Engineer: The target is the molybdopterin synthase sulfur carrier subunit from an unclassified Phenylobacterium: MTTTACAPPRPAGLPSAALHVLFFGKVADQFGRSLHLVIPPQGCPLSAVKSALADLVDGGAQALSASGVRAAVAQELVLDDTAWVRPGQEVAFFSAFSGG

The starting nanobody, numbered sequentially along its chain, is: QVQLVESGGGLVQAGGSLRLSCAASGRTISGYLMGWFRQAPGKEREIVGAITPDGDFTYYADSVRGRVTISRDYAQNTVYLQMNSLKPEDTAVYYCAAADSSREKRGLSPSGYDYWGQGTQVTVSS

Computed backbone of the complex, before any changes:
Amino acid sequence: MTTTACAPPRPAGLPSAALHVLFFGKVADQFGRSLHLVIPPQGCPLSAVKSALADLVDGGAQALSASGVRAAVAQELVLDDTAWVRPGQEVAFFSAFSGG
Amino acid sequence: QVQLVESGGGLVQAGGSLRLSCAASGRTISGYLMGWFRQAPGKEREIVGAITPDGDFTYYADSVRGRVTISRDYAQNTVYLQMNSLKPEDTAVYYCAAADSSREKRGLSPSGYDYWGQGTQVTVSS
Repeated sequence: MTTTACAPPRPAGLPSAALHVLFFGKVADQFGRSLHLVIPPQGCPLSAVKSALADLVDGGAQALSASGVRAAVAQELVLDDTAWVRPGQEVAFFSAFSGG
Repeated sequence: QVQLVESGGGLVQAGGSLRLSCAASGRTISGYLMGWFRQAPGKEREIVGAITPDGDFTYYADSVRGRVTISRDYAQNTVYLQMNSLKPEDTAVYYCAAADSSREKRGLSPSGYDYWGQGTQVTVSS
């Protein structure tokens, strides 16, 4: 149940537990249209997702911090990067200035 | 200097499993982005997956997603690639790579990594 913190370790990474990350507009120039990212099973704040993406892609930190870039988690616009994301959800990043 | 040595490669039947190990020496890899790459004959070296320095986030290429898992053992200074449901198209030399803190952040591209192992052959028979 939920209190089995003493359970023996198992191989990390639940295959179906990936976050599906979508990129629209100018941010797609750096990241492509989508990728899947395995995140902690309990979830994490959106800021942690952005930090991981910045580690993985050249220019990623700049692209995600650019003025006018917005995010949606599970199809709802988020107010800030403290929004909690969970494995299996979708996260979308897009430019408010739309470049294509 | 970081030295990387892969092991665990070999011949396996389609549908089988293998676990590759990448033992690091010289320095701890705790602050490094670690990647697994593969190169089939006549093809370019391609990303299999990468794990962030803290181990909390992992990327997998679409061709292997759902069939592989990358993990780190900080005490053993080792990174693993568990491969399941292997297919003949997974046949390749598999390389472990590390990117240090001074790197360009190109964790999906071979050019973003500073240290490479010698590679270990994986052959999947049908």

Analyst: All structures here are models, and every effect on binding is predicted from them rather than measured.

Engineer: The first round changes the binder's leucine 33 to methionine. This CDR1 residue only grazes the target's Asp55 and Leu56.

Analyst: It ranks worse. Methionine rests more fully against both target residues, so the added contact doesn't explain the result. Perhaps branched leucine supports the surrounding binder loops better than a flexible chain does.

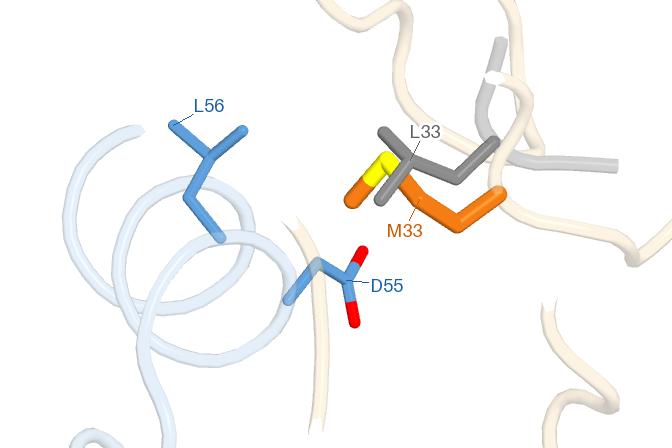
Leucine 33 to methionine beside target Asp55 and Leu56, with the old side chain gray, the new one orange and target residues blue. Each close-up shows one of several predicted models, with close polar atoms joined by dashes; the text goes by what most predictions agree on, which may be fewer bonds.

Engineer: What about phenylalanine 57 to lysine, in CDR2? The ring lies against the target's Leu37, Ile39, Pro40, Cys44, Ala48, Val49 and Ala52.

Analyst: That comes out far behind in the prediction, with no reliable placement on the target. The patch is nonpolar, and lysine probably forfeits the ring's broad packing while bringing a charge that is costly to bury.

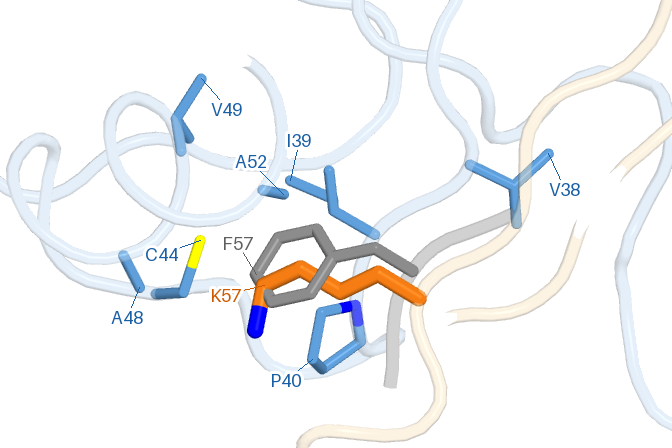
Phenylalanine 57 to lysine, laid onto the earlier pose, with target Val38, Ile39, Pro40, Cys44, Ala48, Val49 and Ala52.

Engineer: In CDR3, glycine 107 makes a backbone hydrogen bond with the target's Leu56. How does glycine 107 to leucine fare?

Analyst: It ranks lower. The bond survives, but the binder's Thr52 loses touch with the target's Ala52. A side chain here may crowd the interface and shift its neighbours.

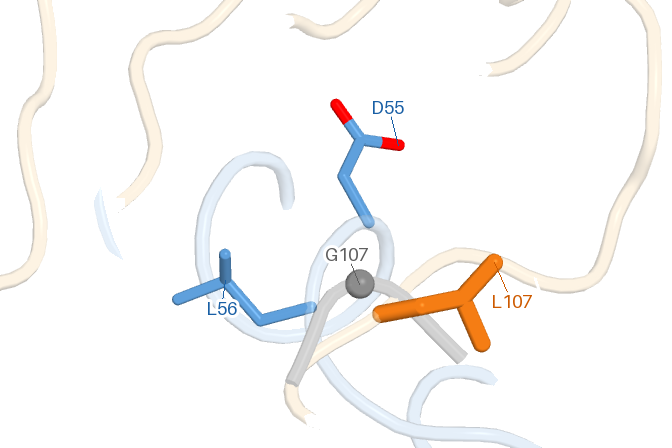
Glycine 107 to leucine, with target Asp55 and Leu56.

Engineer: Back at the ring on the nonpolar patch, what does phenylalanine 57 to asparagine do?

Analyst: It is expected to hurt badly, and the model finds no convincing arrangement. Asparagine is uncharged, so charge alone is unlikely to be the trouble here. Its small polar amide is a poor match for hydrocarbon surroundings.

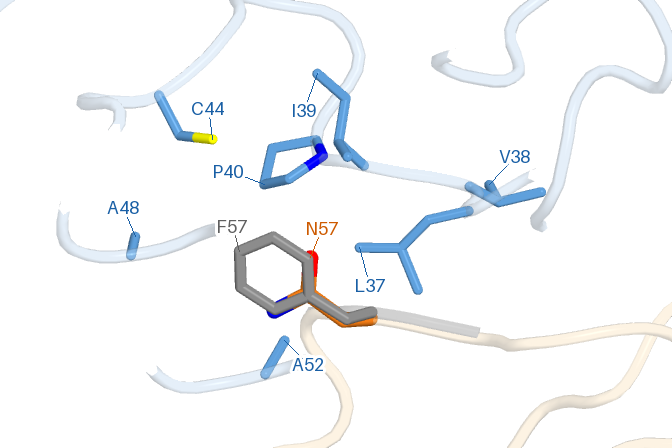
Phenylalanine 57 to asparagine, laid onto the earlier pose, with target Leu37, Val38, Ile39, Pro40, Cys44, Ala48 and Ala52.

Engineer: And phenylalanine 57 to serine, against that same patch?

Analyst: Serine ranks far worse, again without a dependable binding position. It probably leaves most of the ring's space empty.

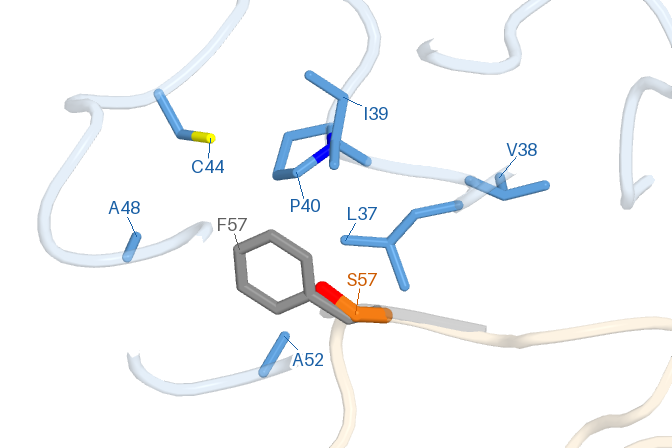
Phenylalanine 57 to serine, with target Leu37, Val38, Ile39, Pro40, Cys44, Ala48 and Ala52.

Engineer: Next is lysine 105 to arginine, in CDR3. The lysine leans on Asp58 in a target loop.

Analyst: This ranks better and becomes the incumbent. Arg105 forms a backbone-to-backbone hydrogen bond with Asp58. Arginine keeps a positive charge near an acidic surface and may seat the loop better, though a main-chain bond explains the side-chain preference only indirectly.

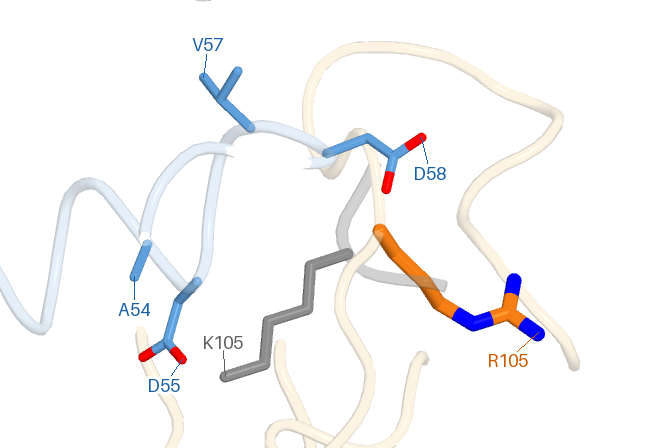
Lysine 105 to arginine, with target Ala54, Asp55, Val57 and Asp58.

Engineer: With Arg105 in place, how does leucine 33 to methionine do? Leucine still just brushes the target's Asp55 and Leu56.

Analyst: It comes out behind the incumbent in the prediction. Methionine packs against both, and CDR3 rearranges. The binder's Arg106 leaves target Asp58 for a salt bridge with Asp55, Arg105 loses its backbone bond, and Glu104 is no longer close to Asp58's like charge. Some of that looks favorable, so the contacts offer no clear cause.

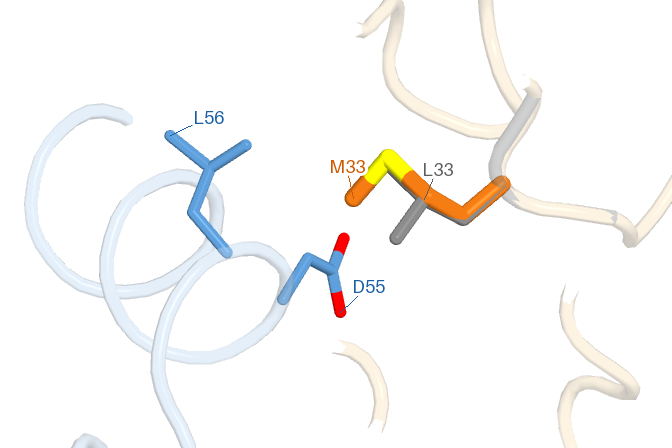
Leucine 33 to methionine, with the old binder laid onto the new pose, beside target Asp55 and Leu56.

Engineer: Then there is glutamate 104 to proline. In the incumbent, this CDR3 acid sits near the target's Asp58, which is also negative.

Analyst: Proline ranks higher and is carried forward with Arg105. It rests on the target's Asp55, and the binder's Gly107 gains a backbone hydrogen bond to that residue. Removing charge repulsion probably contributes, and proline may also stiffen the loop in a useful shape. This round cannot separate the two effects.

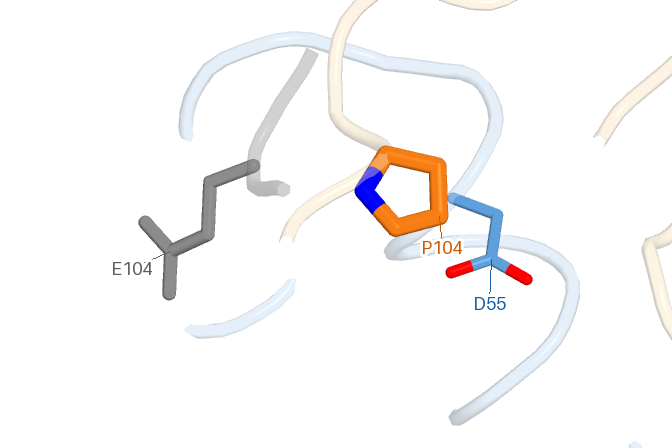
Glutamate 104 to proline, with the old binder laid onto the new pose, beside target Asp55.

Engineer: Gly107 now bonds to the backbones of both Asp55 and Leu56 on the target. What happens with glycine 107 to methionine?

Analyst: It ranks much lower, and the complex cannot be modelled with confidence. The loop seems to approach the target's helix too closely for even a flexible side chain.

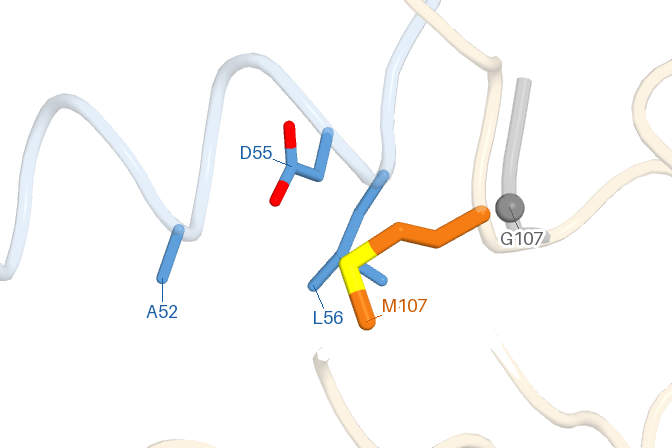
Glycine 107 to methionine, laid onto the earlier pose, with target Ala52, Asp55 and Leu56.

Engineer: How about glycine 107 to isoleucine, at those same backbone bonds?

Analyst: The prediction puts it far behind, with no trustworthy placement. Isoleucine branches right beside the main chain, so it probably adds crowding and restricts backbone angles that glycine adopts easily.

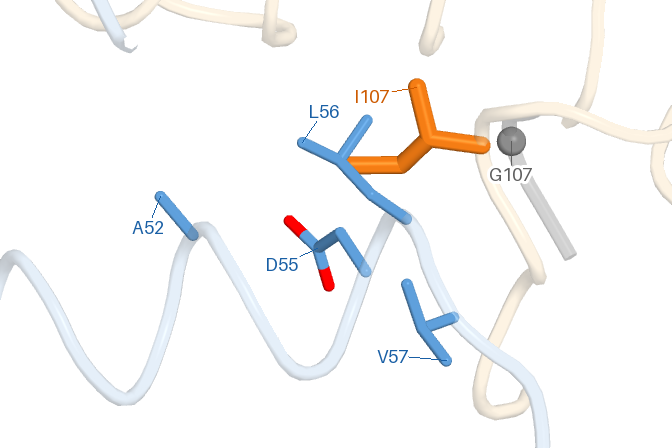
Glycine 107 to isoleucine, laid onto the earlier pose, with target Ala52, Asp55, Leu56 and Val57.

Engineer: The binder's Thr52, in CDR2, touches Ala52 on the target's helix. What does threonine 52 to serine give?

Analyst: It is expected to hurt a great deal. Serine keeps no stable contact with the target, and the binder's Phe57 loses target Val49. The substitution removes only a methyl group, which suggests that this group fills a small nonpolar gap and helps position CDR2.

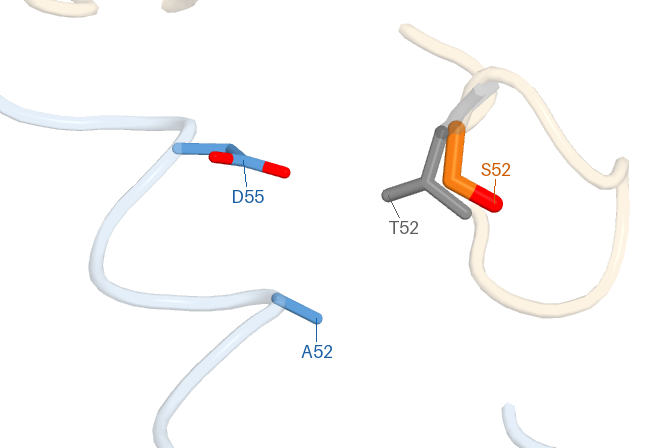
Threonine 52 to serine, with target Ala52 and Asp55.

Engineer: Now leucine 108 to tyrosine, in CDR3. Leucine both packs against the target's Leu56 and hydrogen-bonds to its backbone.

Analyst: Tyrosine ranks far worse. It contacts the target's Phe31 and Val57 instead, and the binder's Tyr59 picks up target Leu35. However, the contacts from position 108 to Leu56 disappear, as does Gly107's bond to Asp55. The larger ring probably displaces the loop from its backbone pairing.

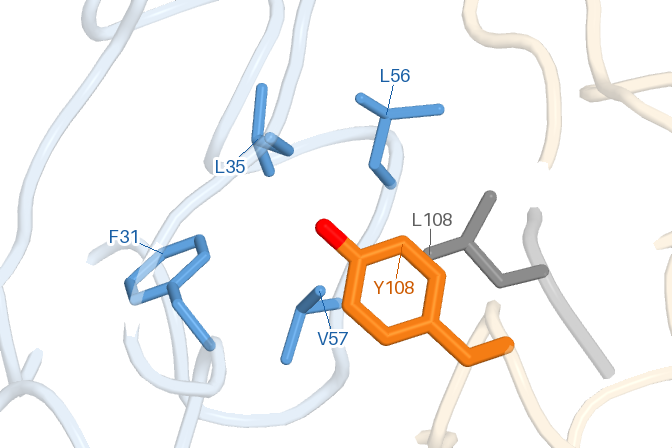
Leucine 108 to tyrosine, with target Phe31, Leu35, Leu56 and Val57.

Engineer: What about threonine 58 to phenylalanine? This CDR2 residue forms a backbone hydrogen bond with Val38 on a target strand.

Analyst: It comes out ahead in the prediction, so the incumbent now carries Phe58, Pro104 and Arg105. The backbone bond stays, and the ring adds packing against Val38. Elsewhere, the binder's Pro53 reaches target Asp55, while Phe57 gives up Val49. Covering a nonpolar side chain without breaking the strand pairing is the likely benefit.

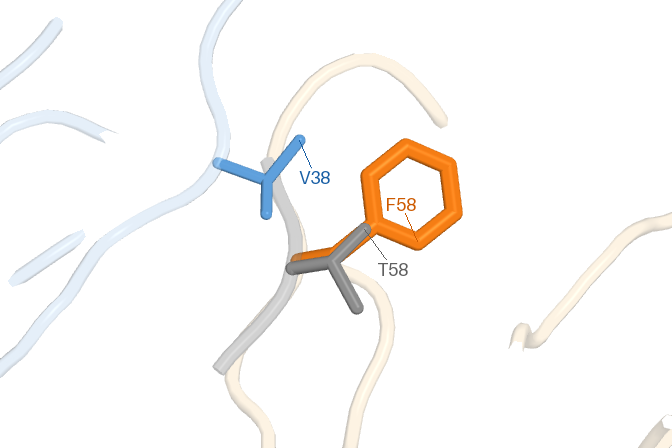
Threonine 58 to phenylalanine, with target Val38.

Engineer: Next door, Phe57 still covers the target's Leu37, Ile39, Pro40, Cys44, Ala48 and Ala52. How does phenylalanine 57 to histidine compare?

Analyst: It ranks lower. Histidine holds on to Leu37, Ile39, Pro40 and Ala52 but misses Cys44 and Ala48. A flat ring apparently preserves part of the fit, though this smaller, more polar one covers the patch less well.

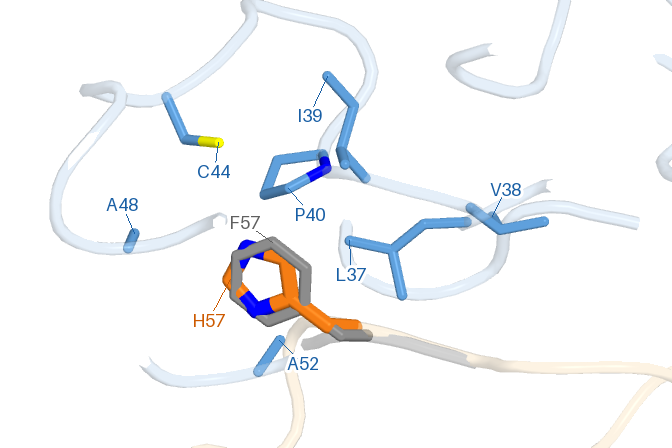
Phenylalanine 57 to histidine, with target Leu37, Val38, Ile39, Pro40, Cys44, Ala48 and Ala52.

Engineer: And tyrosine 59 to asparagine? That CDR2 ring sits against the target's Leu56.

Analyst: The variant ranks much worse. Asparagine only skims the target's His36, Leu37 and Leu56. The binder's Leu108 loses its backbone bond to Leu56, and its Asp54 comes near the like-charged target Asp55. In the framework, Arg65 stops packing on target His36, while Tyr60 gains His36 and Ala18. Without the ring as a support, the binder seems to settle less favorably.

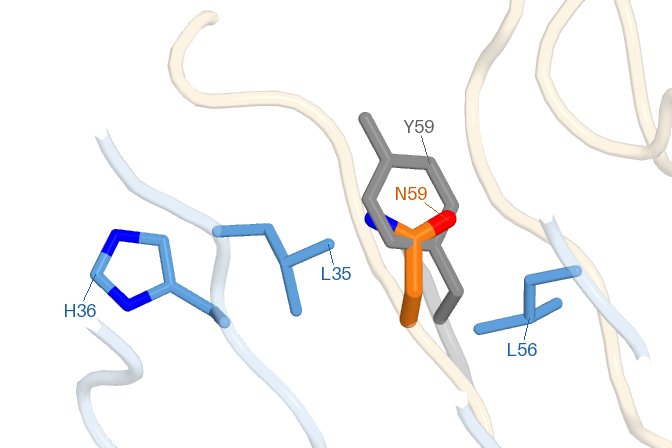
Tyrosine 59 to asparagine, with target Leu35, His36 and Leu56.

Engineer: In the incumbent, Leu33 makes only glancing contact with the target's Asp55. What does leucine 33 to asparagine do?

Analyst: It is expected to hurt. Asparagine hydrogen-bonds to the backbone of Asp55, and the binder's Thr52 reaches target Leu56, but Tyr59's packing and Gly107's bond with Leu56 both go. As with methionine, more direct contact brings no predicted gain, which fits the idea that leucine's shape supports the neighbouring loops.

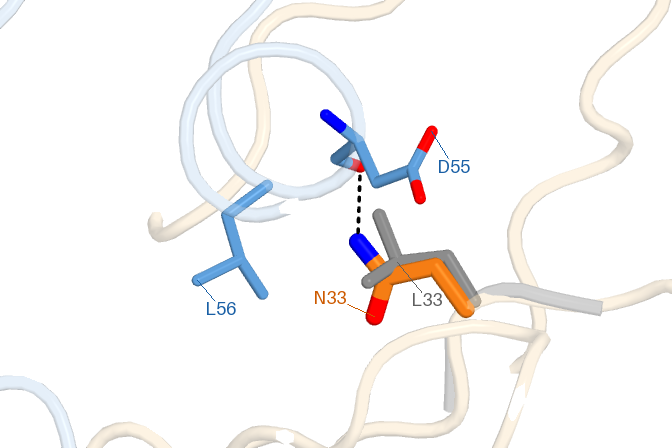
Leucine 33 to asparagine, with the old binder laid onto the new pose, beside target Asp55 and Leu56.

Engineer: With Phe58 beside it, Phe57 spans the target's nonpolar patch from Leu37 to Ala52. How does phenylalanine 57 to asparagine fare in this setting?

Analyst: It falls far behind in the prediction, and its placement is again uncertain. The neighbouring ring, which lies on Val38, apparently cannot stand in for it.

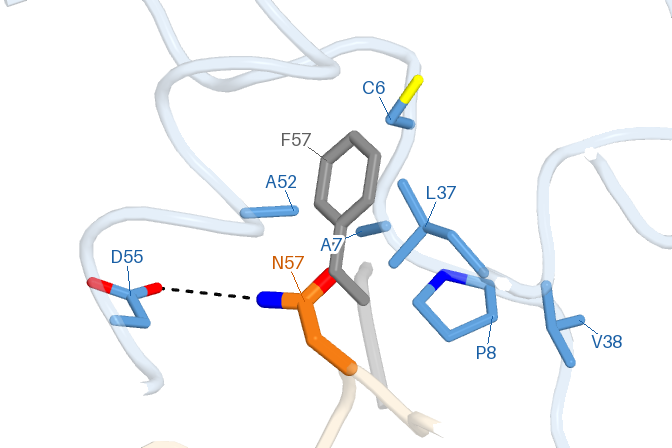
Phenylalanine 57 to asparagine, with target Cys6, Ala7, Pro8, Leu37, Val38, Ala52 and Asp55.

Engineer: What about glycine 107 to leucine in this incumbent, where glycine bonds to the target's Asp55 and Leu56?

Analyst: It ranks far lower, a larger setback than in the starting design. Leucine makes neither bond and merely grazes target Leu56 and Val57, while the binder's Arg106 leaves Asp58. With both bonds formed, the loop may have more to lose from crowding.

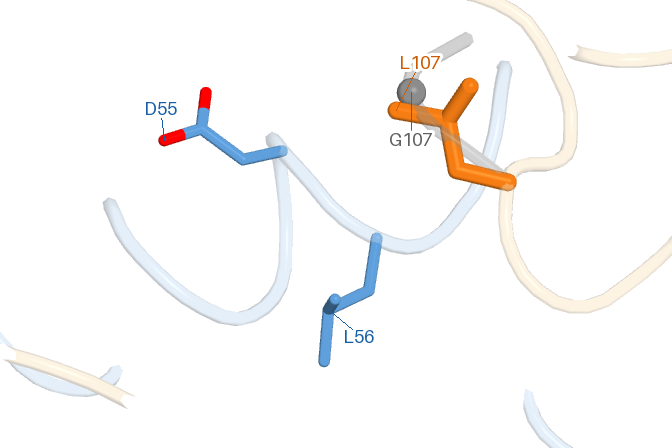
Glycine 107 to leucine, with target Asp55 and Leu56.

Engineer: And glycine 107 to valine, from those same two bonds?

Analyst: Valine is expected to hurt considerably. It keeps the bond to target Leu56 and packs there, but the bond to Asp55 goes. The binder's Leu108 also loses its bond to Leu56, and Arg106 its contact with Asp58. Even this shorter side chain seems to disrupt the close backbone fit.

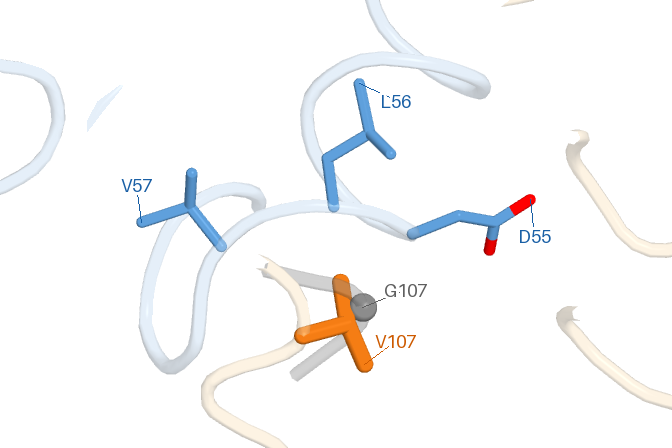
Glycine 107 to valine, with target Asp55, Leu56 and Val57.

Engineer: Which design stands best overall?

Analyst: The one combining lysine 105 to arginine, glutamate 104 to proline and threonine 58 to phenylalanine. It ranks far better than the start, with a confidently predicted interface: QVQLVESGGGLVQAGGSLRLSCAASGRTISGYLMGWFRQAPGKEREIVGAITPDGDFFYYADSVRGRVTISRDYAQNTVYLQMNSLKPEDTAVYYCAAADSSRPRRGLSPSGYDYWGQGTQVTVSS

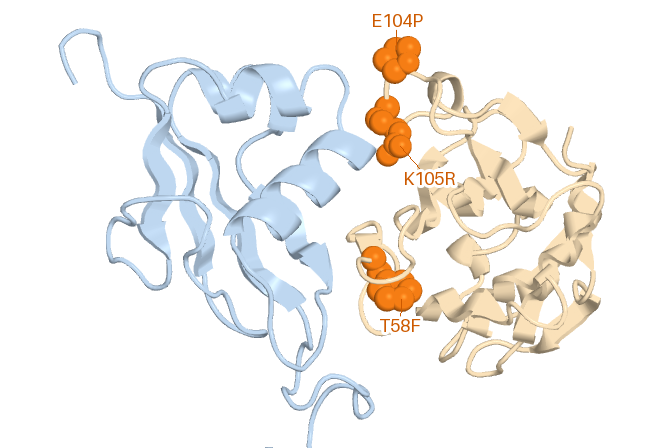
The whole final complex, with the target pale blue, the binder pale orange and side chains that differ from the start as orange spheres.

Engineer: So what does this target want from a binder?

Analyst: The predictions favor a large nonpolar ring at binder position 57, covering the patch around target Leu37, Ile39, Pro40 and Ala52. Beside it, Phe58 adds packing to a backbone bond with target Val38, Thr52 supplies a methyl group near Ala52, and Tyr59 covers Leu56. Framework Tyr60 and Arg65 also touch the target's strand, though neither is varied.

In CDR3, they favor Gly107 and Leu108, whose backbones pair with the target's helix at Asp55 and Leu56. The acidic surface there suits proline over glutamate at 104, and in the final model Arg105 and Arg106 form salt bridges with target Asp55 and Asp58, respectively.

They disfavor polar or charged replacements at 57, bulk at 107, tyrosine at 108, and trimming Thr52 or Tyr59. Leu33 is also preferred, despite its faint contact. A new contact seems to pay only when the existing packing and backbone bonds largely survive.